A phenylalanine standing out on a loop is the landmark of this site, and much of the binder's surface gathers around it. The target is the nucleotidyl transferase AbiEii toxin from Zetaproteobacteria, the toxin half of a type IV toxin–antitoxin system; the chain used here may be only one domain of it.

Target sequence: MQLSEAASRLLALLDPEGVLIGGICGAVYGVERFTPGVDIAAELDPDVIVQRLHDAGIASDVRRSSEPGDLSWVVHGAYEGIDFQVLPASETGISPARFEMKAGLRIAIISDFITSKCIAAGQQDMHDVAALSLMHPELEQFSRDCAAKHGCLEKLESWLDDQRLKQRYNR

The binder is a minibinder of 68 residues, built from helices joined by short loops.

Starting binder sequence: SRKALRNFEALRAQEAGGPVTRAEANAFFDSLHEDGVFSRAFVDTLKRAPVDQALSHLGIVLKALAEA

Co-folded model of the target and the binder:
């Protein structure tokens, strides 16, 4: 199964309430990181998502959490050997209504992608935001403001000052 | 760019005669670095991934880059 076919199928089942995020989204904007799975942000009840997937013959499971800082739920599964996750769009700063069409796929706009990474605030998330800011200097202030808002500015600044990252992404 | 996408499509067209081999995939990945499309570090990551997964990922990325 091709990754693009899986992404397209999953988006179609969630249309118009879903948009690609995660590693594919970052890669489309130039982040040099390989990812074998599909991540989607959706503005749907997880039980609706699971029902649509089930009706299409796609097995999935809902993982729920009430822990502070966790997403309220994640739907995850595998579609013909390709792992996928569906995340609550409202909790990630993503809106499926704000999208780009890239390679025939609905991709989150770059500012929503950055926002979602700042909310997640991990080291890899801040690496990705720094890479995008170096490639697109006009986004650096937005990225810094967003990282400050979500308490991860120090992590972002560490990556922005990293000489290997500057050499890789600074033209 | 468009060159990288054309070369990728030519490589995928050869699959009519059988799956792309590791050697063929790695030569293609090296050409992406030589042509300035990706860093050496990223190409090395692709070389460690299963061939089908790496090519499937690149199909999306190269198409998107050619559209820009």
């Amino acid at each position: 199964m091709q990754l693009s076919e899986a992404a397209s199928r999953l988006l179609a089942l969630l249309d118009p309430e879903g948009v690609l995020i995660g590693g594919i989204c970052g890669a489309v904007y130039g982040v040099e990181r390989f990812t074998p799975g599909v991540d989607i942000a959706a503005e749907l009840d997880p039980d609706v998502i699971v029902q649509r997937l089930h009706d299409a013959g796609i097995a999935s499971d809902v993982r729920r959490s009430s822990e502070p800082g966790d997403l309220s739920w994640v739907v995850h599964g595998a579609y013909e050997g390709i792992d996928f996750q569906v995340l609550p769009a409202s909790e990630t700063g993503i809106s499926p209504a704000r999208f780009e069409m890239k390679a025939g796929l609905r991709i989150a706009i770059i500012s929503d992608f950055i926002t979602s990474k700042c909310i997640a605030a991990g080291q890899q998330d801040m690496h990705d935001v720094a890479a995008l800011s170096l490639m697109h200097p006009e986004l650096e202030q937005f990225s810094r403001d967003c990282a400050a808002k979500h308490g991860c500015l120090e992590k972002l600044e560490s990556w922005l000052d990293d000489q290997r990252l500057k050499q890789r992404y600074n033209r | 760019s468009r060159k990288a996408l054309r070369n990728f499509e030519a490589l995928r067209a050869q699959e009519a005669g059988g799956p792309v081999t590791r050697a063929e995939a790695n030569a293609f990945f090296d050409s992406l670095h030589e042509d300035g499309v990706f860093s050496r570090a990223f190409v090395d990551t692709l070389k460690r991934a299963p061939v089908d997964q790496a090519l499937s990922h690149l199909g999306i990325v190269l198409k998107a880059l050619a559209e820009a």

No one has measured binding for these designs; the structures and the effects described are both the output of a structure prediction model.

The landmark is the target's Phe34, flanked on its loop by Glu32, Arg33, Thr35 and Pro36. In the starting design, the binder's Phe42 and Leu46 (helix 3), Ala49 (a loop), and Gln53 and His57 (helix 4) all lie against it. Further along helix 4, Ile60 reaches an apolar patch made of the target's Leu3, Ile24 and Leu105, with Ser4 beside it, while Val61 meets Ala27 and Ala64 meets Val28. Polar contacts ring this core. The binder's Arg12 bonds to Gln2, Ser39 to Glu32, Ser56 to the backbone of Leu3, and Glu67 to the backbone of Ala103.

Each mutant below carries two mutations and is compared with the incumbent, the best design so far. It takes over only if it is predicted to bind better. Because mutations come in pairs, an outcome belongs to the pair unless another mutant helps to separate them.

Within the binder, the Ser56→Val + Lys63→Ile change sharply decreases its predicted affinity for the target, so the starting design remains the incumbent. Both positions are on helix 4. Ser56 hydrogen-bonds to the backbone of the target's Leu3; Val56 instead touches Leu3 and Ile82. Residue 63 rests against Ala103 before and after. Valine has no polar group with which to replace the lost hydrogen bond, which may be part of the cost.

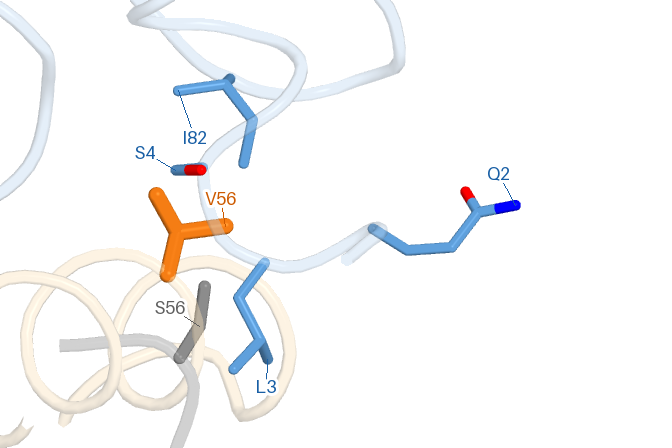
Ser56→Val, with the old side chain in gray, the new one in orange, and the target's Gln2, Leu3, Ser4 and Ile82 in blue. Each close-up shows one of several predicted models, with close polar atoms joined by dashes; the text counts only contacts that most of the models share.

Versus the incumbent, Arg12→His + Ile60→Leu is predicted to bind worse, and it is set aside. Arg12, on helix 1, hydrogen-bonds to the target's Gln2, whereas His12 holds no steady contact. On helix 4, Leu60 keeps Ser4, Ile24 and Leu105 but loses Leu3. Leucine is as apolar as isoleucine but branches differently, so it may fill this patch less well. The pair does not show which mutation matters more.

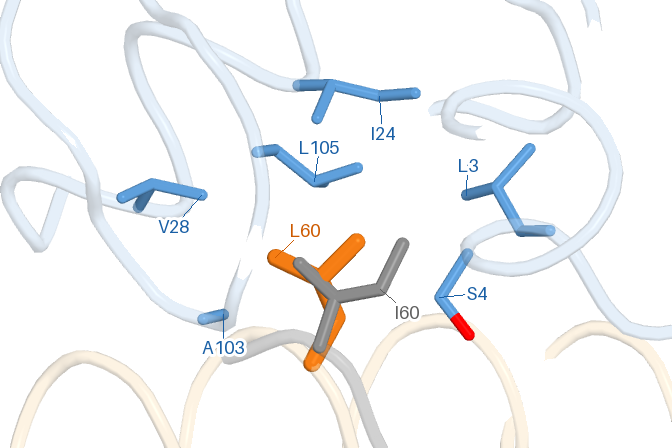
Ile60→Leu beside the target's Leu3, Ser4, Ile24, Val28, Ala103 and Leu105.

In this model, Gly17→Gln + His57→Phe appears to leave the binder better at binding the target, and this mutant becomes the incumbent. Residue 17, on helix 1, touches nothing on the target in either form. On helix 4, His57 lies against Phe34 and its side chain bonds to the backbone of Thr35. Phe57 gives up that bond but spreads over Leu3, Ala27, Phe34 and Thr35. An apolar aromatic ring plausibly suits these neighbors better, though the mutant does not isolate it from Gly17→Gln.

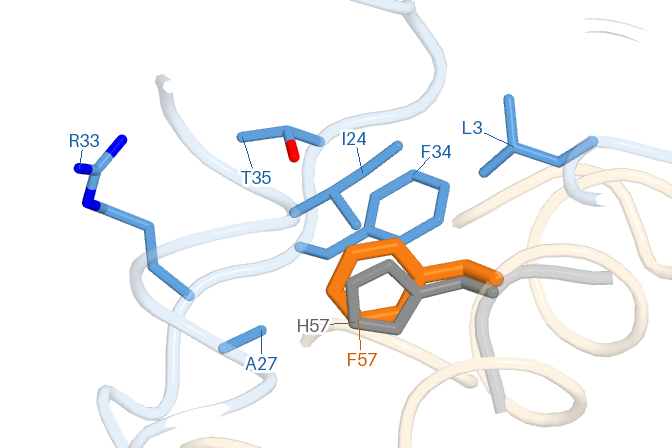
His57→Phe among the target's Leu3, Ile24, Ala27, Arg33, Phe34 and Thr35.

Gln14→Arg + Ala49→Glu on the binder: predicted binding is up versus the incumbent, and the pair is carried forward. Residue 14, on helix 1, has no steady target contact before or after. Residue 49, in the loop before helix 4, lies against the target's Phe34 both as alanine and as glutamate. The contacts therefore do not explain the gain. They show only that a longer, charged side chain can be accommodated beside this ring.

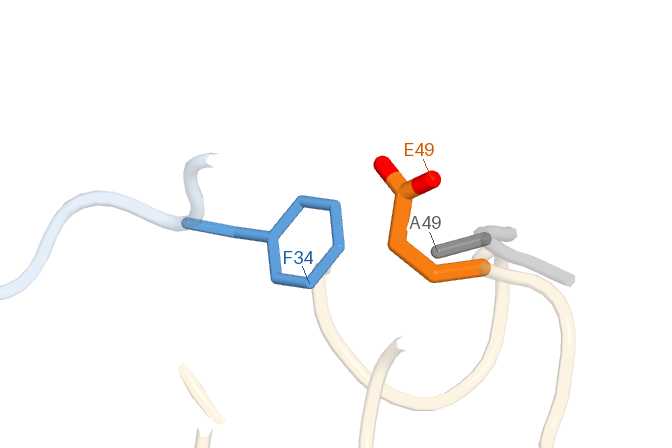
Ala49→Glu next to the target's Phe34.

With Arg2→Lys + Ala54→Val scored, the verdict is beneficial: this mutant is predicted to bind better and becomes the incumbent. Residue 2, on helix 1, stays clear of the target. Ala54, on helix 4, only grazes Phe34, while Val54 settles against it. Two other contacts disappear, Phe38 with Glu32 and a hydrogen bond from Ser56 to Gln2. The larger apolar side chain at 54 probably helps to cover Phe34, but the two mutations are not tested apart.

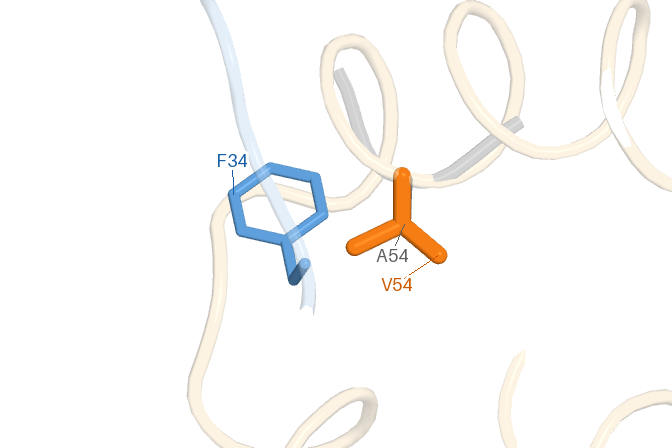
Ala54→Val next to the target's Phe34.

Within the binder, the Phe42→Ile + Glu67→Asp change greatly decreases its predicted affinity for the target, and the incumbent stays. Phe42, on helix 3, covers Glu32, Arg33 and Phe34; Glu67, near the end of helix 4, bonds to the backbone of Ala103. The model places neither replacement reliably, so there are no new contacts to interpret. Isoleucine lacks phenylalanine's aromatic ring and aspartate is shorter than glutamate, so either could be at fault.

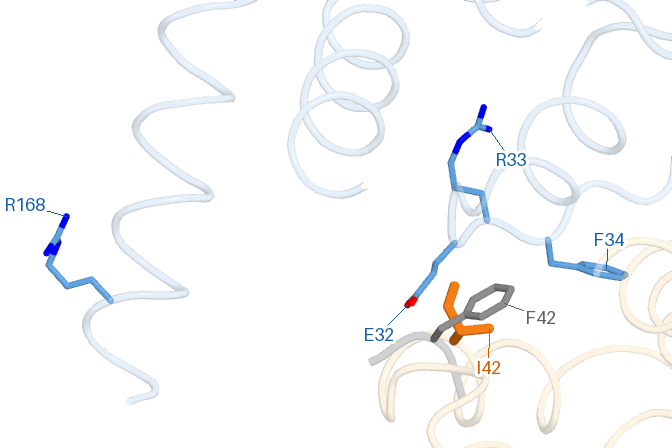
Phe42→Ile beside the target's Glu32, Arg33, Phe34 and Arg168.

Versus the incumbent, Gln53→Tyr + Ile60→Leu is predicted to bind much worse, and it is dropped. Both residues are on helix 4. Gln53 lies against Phe34, but Tyr53 makes only marginal contact with it, despite being larger and aromatic. Leu60 again loses Leu3 while keeping Ser4, Ile24 and Leu105. This is the second pair containing Ile60→Leu to fall short, which hints that the isoleucine matters, though each pair has its own second mutation.

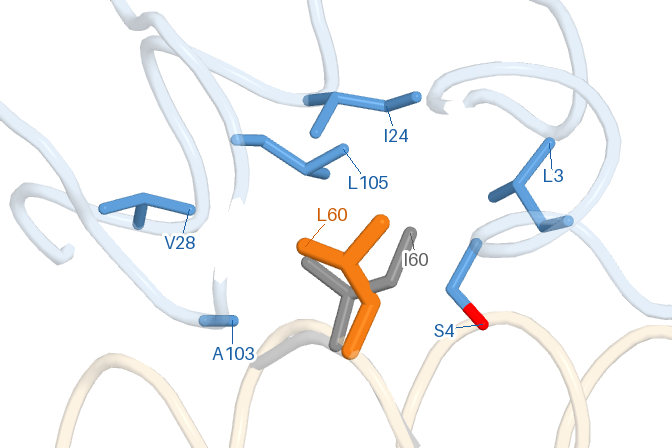
Ile60→Leu, here paired with Gln53→Tyr, beside the target's Leu3, Ser4, Ile24, Val28, Ala103 and Leu105.

In this model, Ser39→Lys + Phe42→Val appears to leave the binder far worse at binding the target, so the incumbent is unchanged. Ser39, in the loop before helix 3, bonds to Glu32 through both backbone and side chain, and to Arg168 through its side chain. Lys39 loses all of this, keeping a faint contact with Glu32. Val42 still touches Glu32 but no longer reaches Arg33 or Phe34. Valine is probably too small to cover what phenylalanine covers.

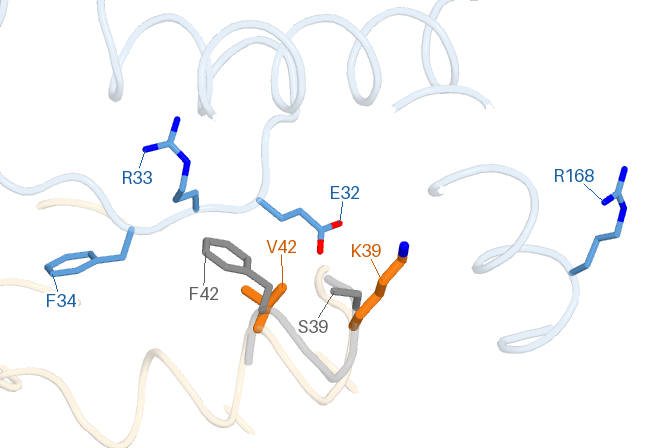
Ser39→Lys and Phe42→Val beside the target's Glu32, Arg33, Phe34 and Arg168.

Ser39→Gln + Ile60→Pro on the binder: predicted binding is far down versus the incumbent, which is retained. Gln39 keeps the backbone hydrogen bond to Glu32 but loses the side-chain bonds to Glu32 and Arg168. Pro60 keeps Ser4 and Ile24 and loses Leu3 and Leu105. Proline also fits poorly within a helix, which is a likely source of trouble at position 60, though Ser39→Gln may contribute.

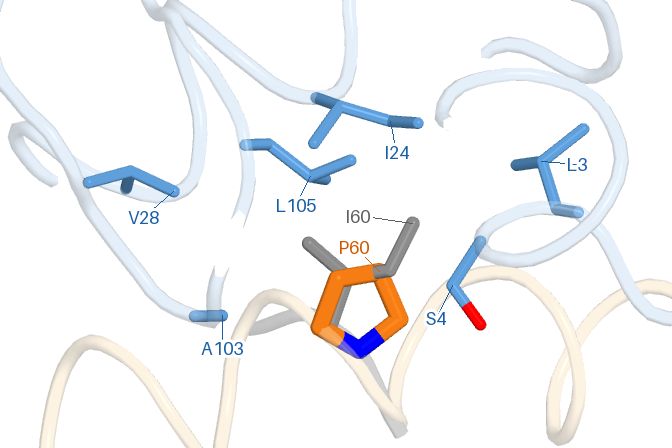
Ile60→Pro beside the target's Leu3, Ser4, Ile24, Val28, Ala103 and Leu105.

With Phe38→His + Ser39→Asn scored, the verdict is strongly detrimental: predicted binding falls far below the incumbent's. Both residues are in the loop before helix 3. Yet His38 gains a hydrogen bond to Glu32, where Phe38 makes only slight contact, and Asn39 keeps its bonds to Glu32 while bonding to the backbone of Arg168. The one recorded loss is Gln53's contact with Phe34. These contacts do not account for so large a drop, a reminder that more hydrogen bonds need not mean a better design.

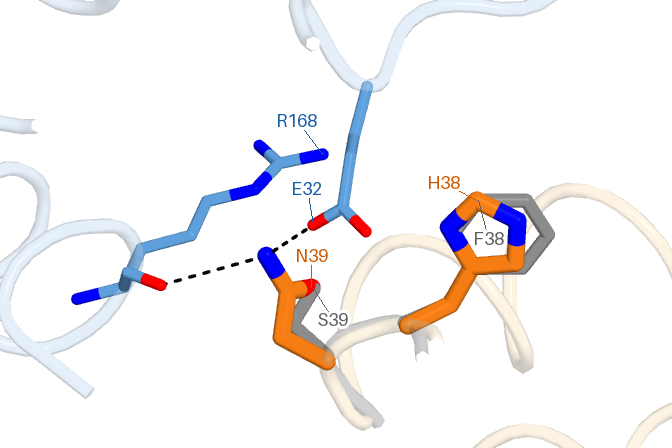
Phe38→His and Ser39→Asn beside the target's Glu32 and Arg168.

Within the binder, the Gln53→Asn + Glu67→Lys change greatly decreases its predicted affinity for the target, and the incumbent holds. Asn53, shorter than glutamine, makes only weak contact with Phe34 and Pro36. Lys67 makes no steady contact, so the side-chain bond from Glu67 to the backbone of Ala103 is gone. Lysine also reverses the charge at 67, which may be unwelcome there, but the pair leaves the blame shared.

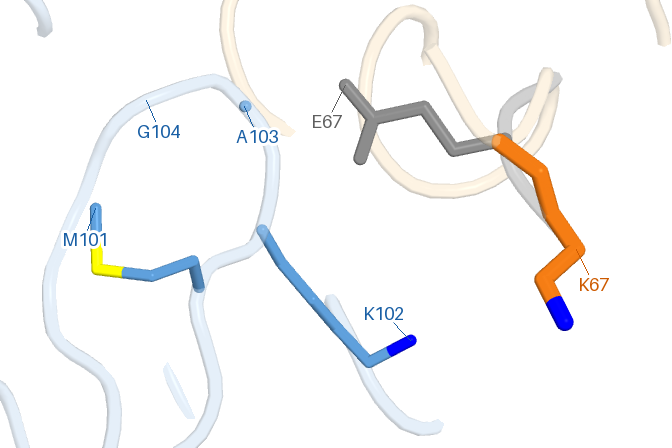
Glu67→Lys beside the target's Met101, Lys102, Ala103 and Gly104.

Versus the incumbent, Gln53→Ser + Ile60→Asn is predicted to bind much worse, and it goes no further. Ser53 is small and scarcely meets Phe34. Asn60 bonds to Ser4 and to the backbone of Ala103 and still touches Leu105, but it loses Leu3 and Ile24. Putting a polar side chain into an apolar patch is probably costly, and the new hydrogen bonds do not appear to make up for it.

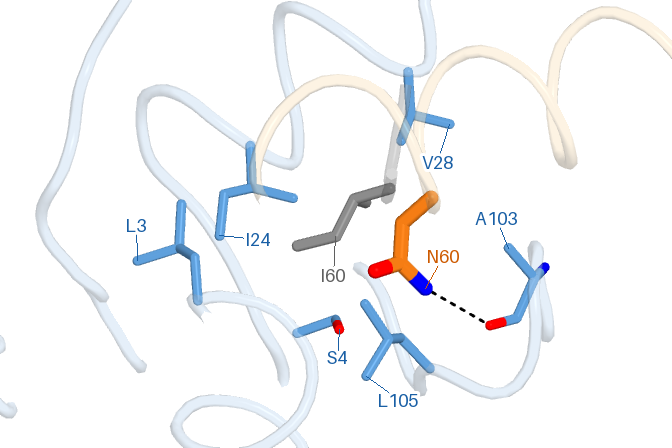
Ile60→Asn beside the target's Leu3, Ser4, Ile24, Val28, Ala103 and Leu105.

In this model, Ser56→Gln + Glu67→Leu appears to leave the binder worse at binding the target, so the incumbent stays. Gln56 keeps the side-chain bond to the backbone of Leu3 and adds contact with Gln2. Leu67, which cannot hydrogen-bond through its side chain, loses the link to the backbone of Ala103. Phe57 also loses Leu3. The lost bond at 67 is the plainer suspect, but the larger side chain at 56 is not cleared.

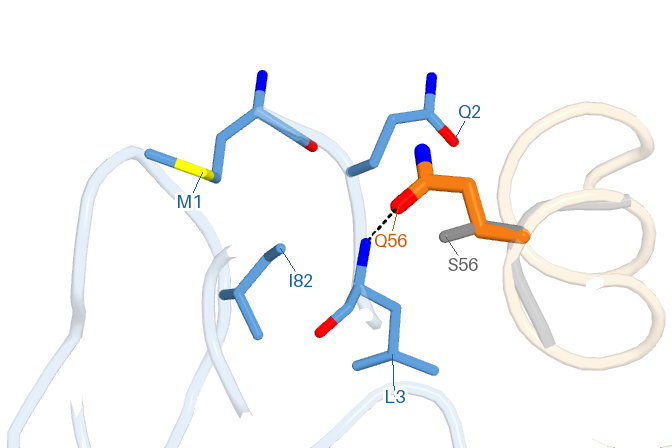
Ser56→Gln beside the target's Met1, Gln2, Leu3 and Ile82.

Arg12→Ser + Ile60→Thr on the binder: predicted binding is far down versus the incumbent, which is kept. Ser12 is too short to replace arginine's contact with Gln2 and meets nothing steadily. Thr60 bonds to the backbone of Ser4 and touches that residue, but loses Leu3, Ile24 and Leu105. Threonine is smaller and more polar than isoleucine, which probably leaves the apolar patch poorly filled.

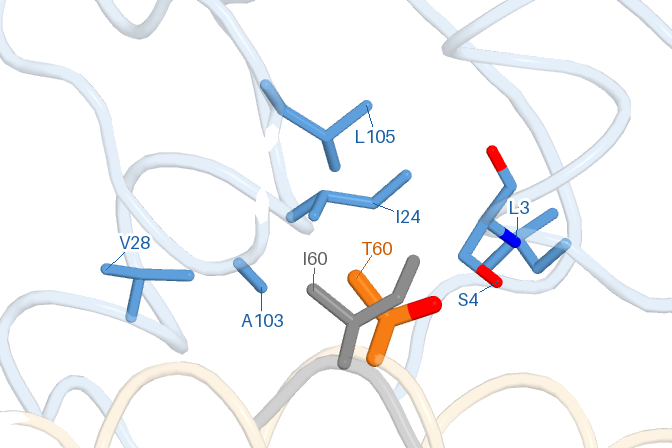
Ile60→Thr beside the target's Leu3, Ser4, Ile24, Val28, Ala103 and Leu105.

With Glu49→Val + Ala64→Val scored, the verdict is heavily detrimental, and the incumbent survives. Val49 still lies against Phe34. On helix 4, Val64 keeps Ala64's contact with Val28 and adds Lys102. The recorded loss is elsewhere, where Val54 no longer rests against Phe34. That alone hardly explains so large a drop, and the contacts do not show which valine is responsible.

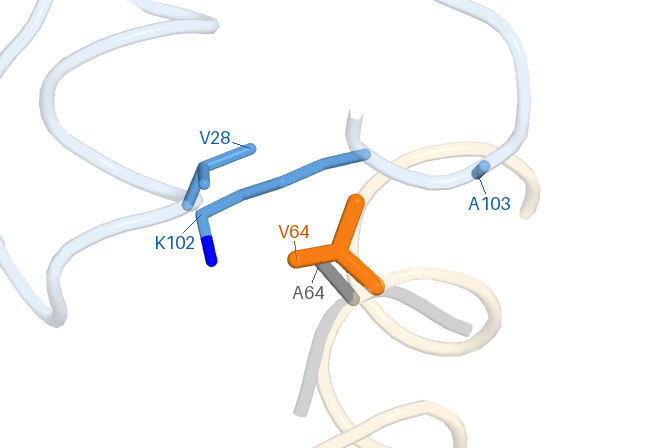
Ala64→Val beside the target's Val28, Lys102 and Ala103.

Within the binder, the Ala64→Gly + Glu67→Arg change decreases its predicted affinity for the target, so it is not adopted. Gly64, with no side chain beyond hydrogen, has only faint contact with Val28, Lys102 and Ala103. Arg67 finds no steady partner, and the bond to the backbone of Ala103 is lost again. As with lysine, the charge at 67 is reversed, a plausible but unisolated cause.

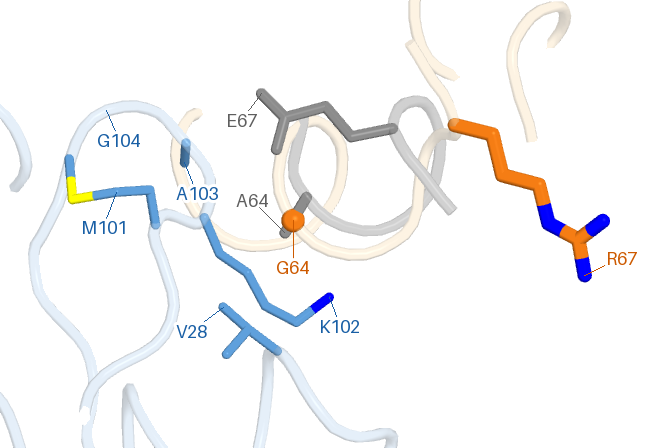
Ala64→Gly and Glu67→Arg beside the target's Val28, Met101, Lys102, Ala103 and Gly104.

Versus the incumbent, Ser39→Tyr + Ser56→Leu is predicted to bind much worse, and it is rejected. Tyr39 keeps the backbone bond to Glu32 and reaches Tyr169, Asn170 and Arg171, but loses the side-chain bonds to Glu32 and Arg168. Leu56 touches Leu3 without bonding to its backbone. Arg12, Gln53 and Phe57 lose contacts too. Replacing two small polar residues with bulky ones probably disturbs the surrounding fit.

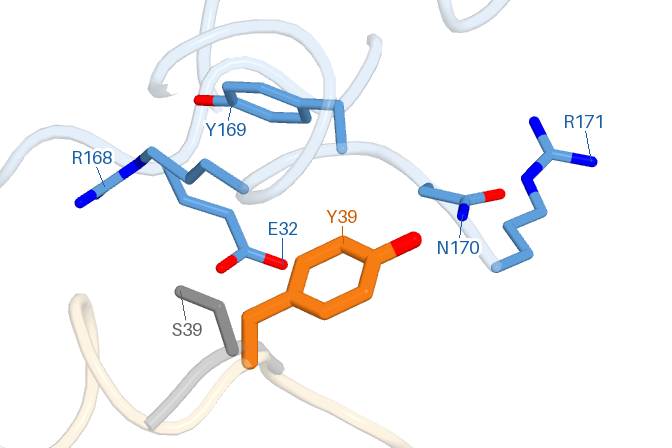
Ser39→Tyr beside the target's Glu32, Arg168, Tyr169, Asn170 and Arg171.

In this model, Gln53→Glu + Ala68→Gln appears to leave the binder about as good at binding the target as before, so the incumbent is kept. Glu53 has weaker contact with Phe34 than Gln53 does, and lightly meets Pro36. Gln68, at the binder's very end, brushes Val28 and Lys102, where Ala68 has no steady contact. Glutamate is close to glutamine in size, which may be why the change is tolerated.

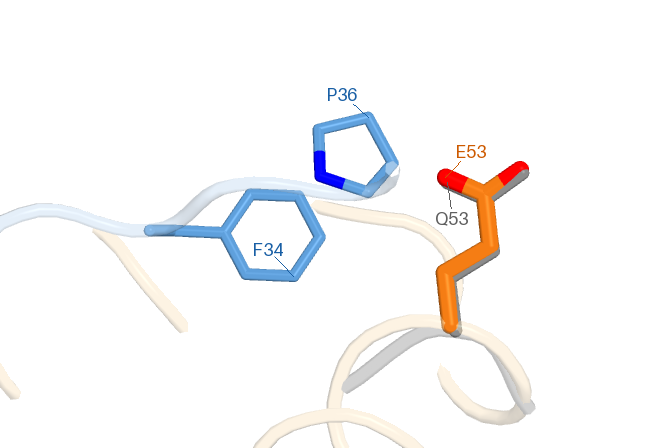
Gln53→Glu beside the target's Phe34 and Pro36.

Gln53→Glu + Phe57→Arg on the binder: predicted binding is far down versus the incumbent, which stands. The model places neither new side chain reliably. Phe57 had covered Leu3, Ala27, Phe34 and Thr35. Since Gln53→Glu is roughly neutral beside Ala68→Gln, the likelier culprit is Phe57→Arg, which puts a charge where an apolar ring had been.

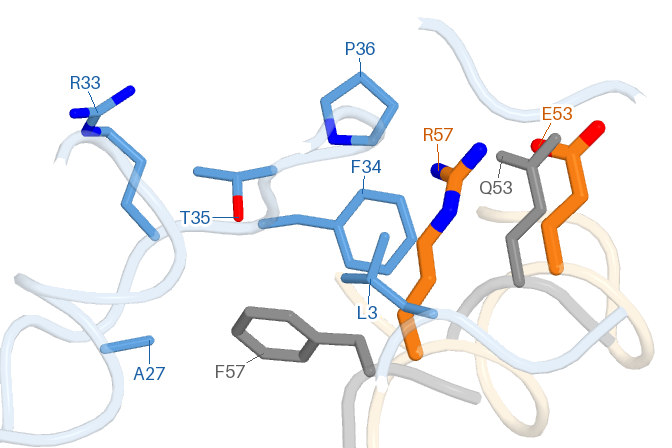
Gln53→Glu and Phe57→Arg beside the target's Leu3, Ala27, Arg33, Phe34, Thr35 and Pro36.

The overall best is therefore the mutant that brought in Arg2→Lys + Ala54→Val, on top of Gly17→Gln, His57→Phe, Gln14→Arg and Ala49→Glu. It is predicted to bind far better than the starting design.

Final binder sequence: SKKALRNFEALRAREAQGPVTRAEANAFFDSLHEDGVFSRAFVDTLKREPVDQVLSFLGIVLKALAEA

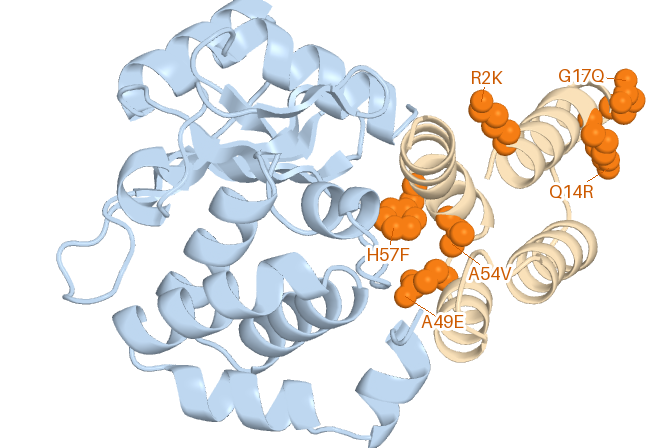
The whole final complex, with the target in pale blue, the binder in pale orange, and the side chains that differ from the start as orange spheres.

What this target wants, as far as the predictions show, is first a snug apolar cover over Phe34. They favor phenylalanine at binder positions 42 and 57 and valine at 54, with Leu46 completing the cover, though 46 was never varied. Isoleucine or valine at 42, and arginine at 57, appear only in mutants predicted to be far worse. Position 49 accepts glutamate, for reasons the contacts do not reveal. At 53, glutamine or glutamate seems acceptable, while tyrosine, asparagine and serine all sit in losing pairs.

Second, the patch formed by Leu3, Ile24 and Leu105 favors isoleucine at position 60. Leucine, proline, asparagine and threonine all lose there, always with a second mutation present, so the pattern is suggestive rather than proven. Alanine at 64 is favored over both glycine and valine, with the same reservation.

Third, the polar rim favors small serines at 39 and 56, arginine at 12 and glutamate at 67. Every substitution tried at these positions falls in a losing pair. At 67, shortening the acid, removing its charge or reversing it are all best avoided. At 39 and 56, the larger replacements lose even when some hydrogen bonds survive, so a bond count is a poor guide by itself. The predictions favor keeping this rim intact and improving the apolar cover around Phe34.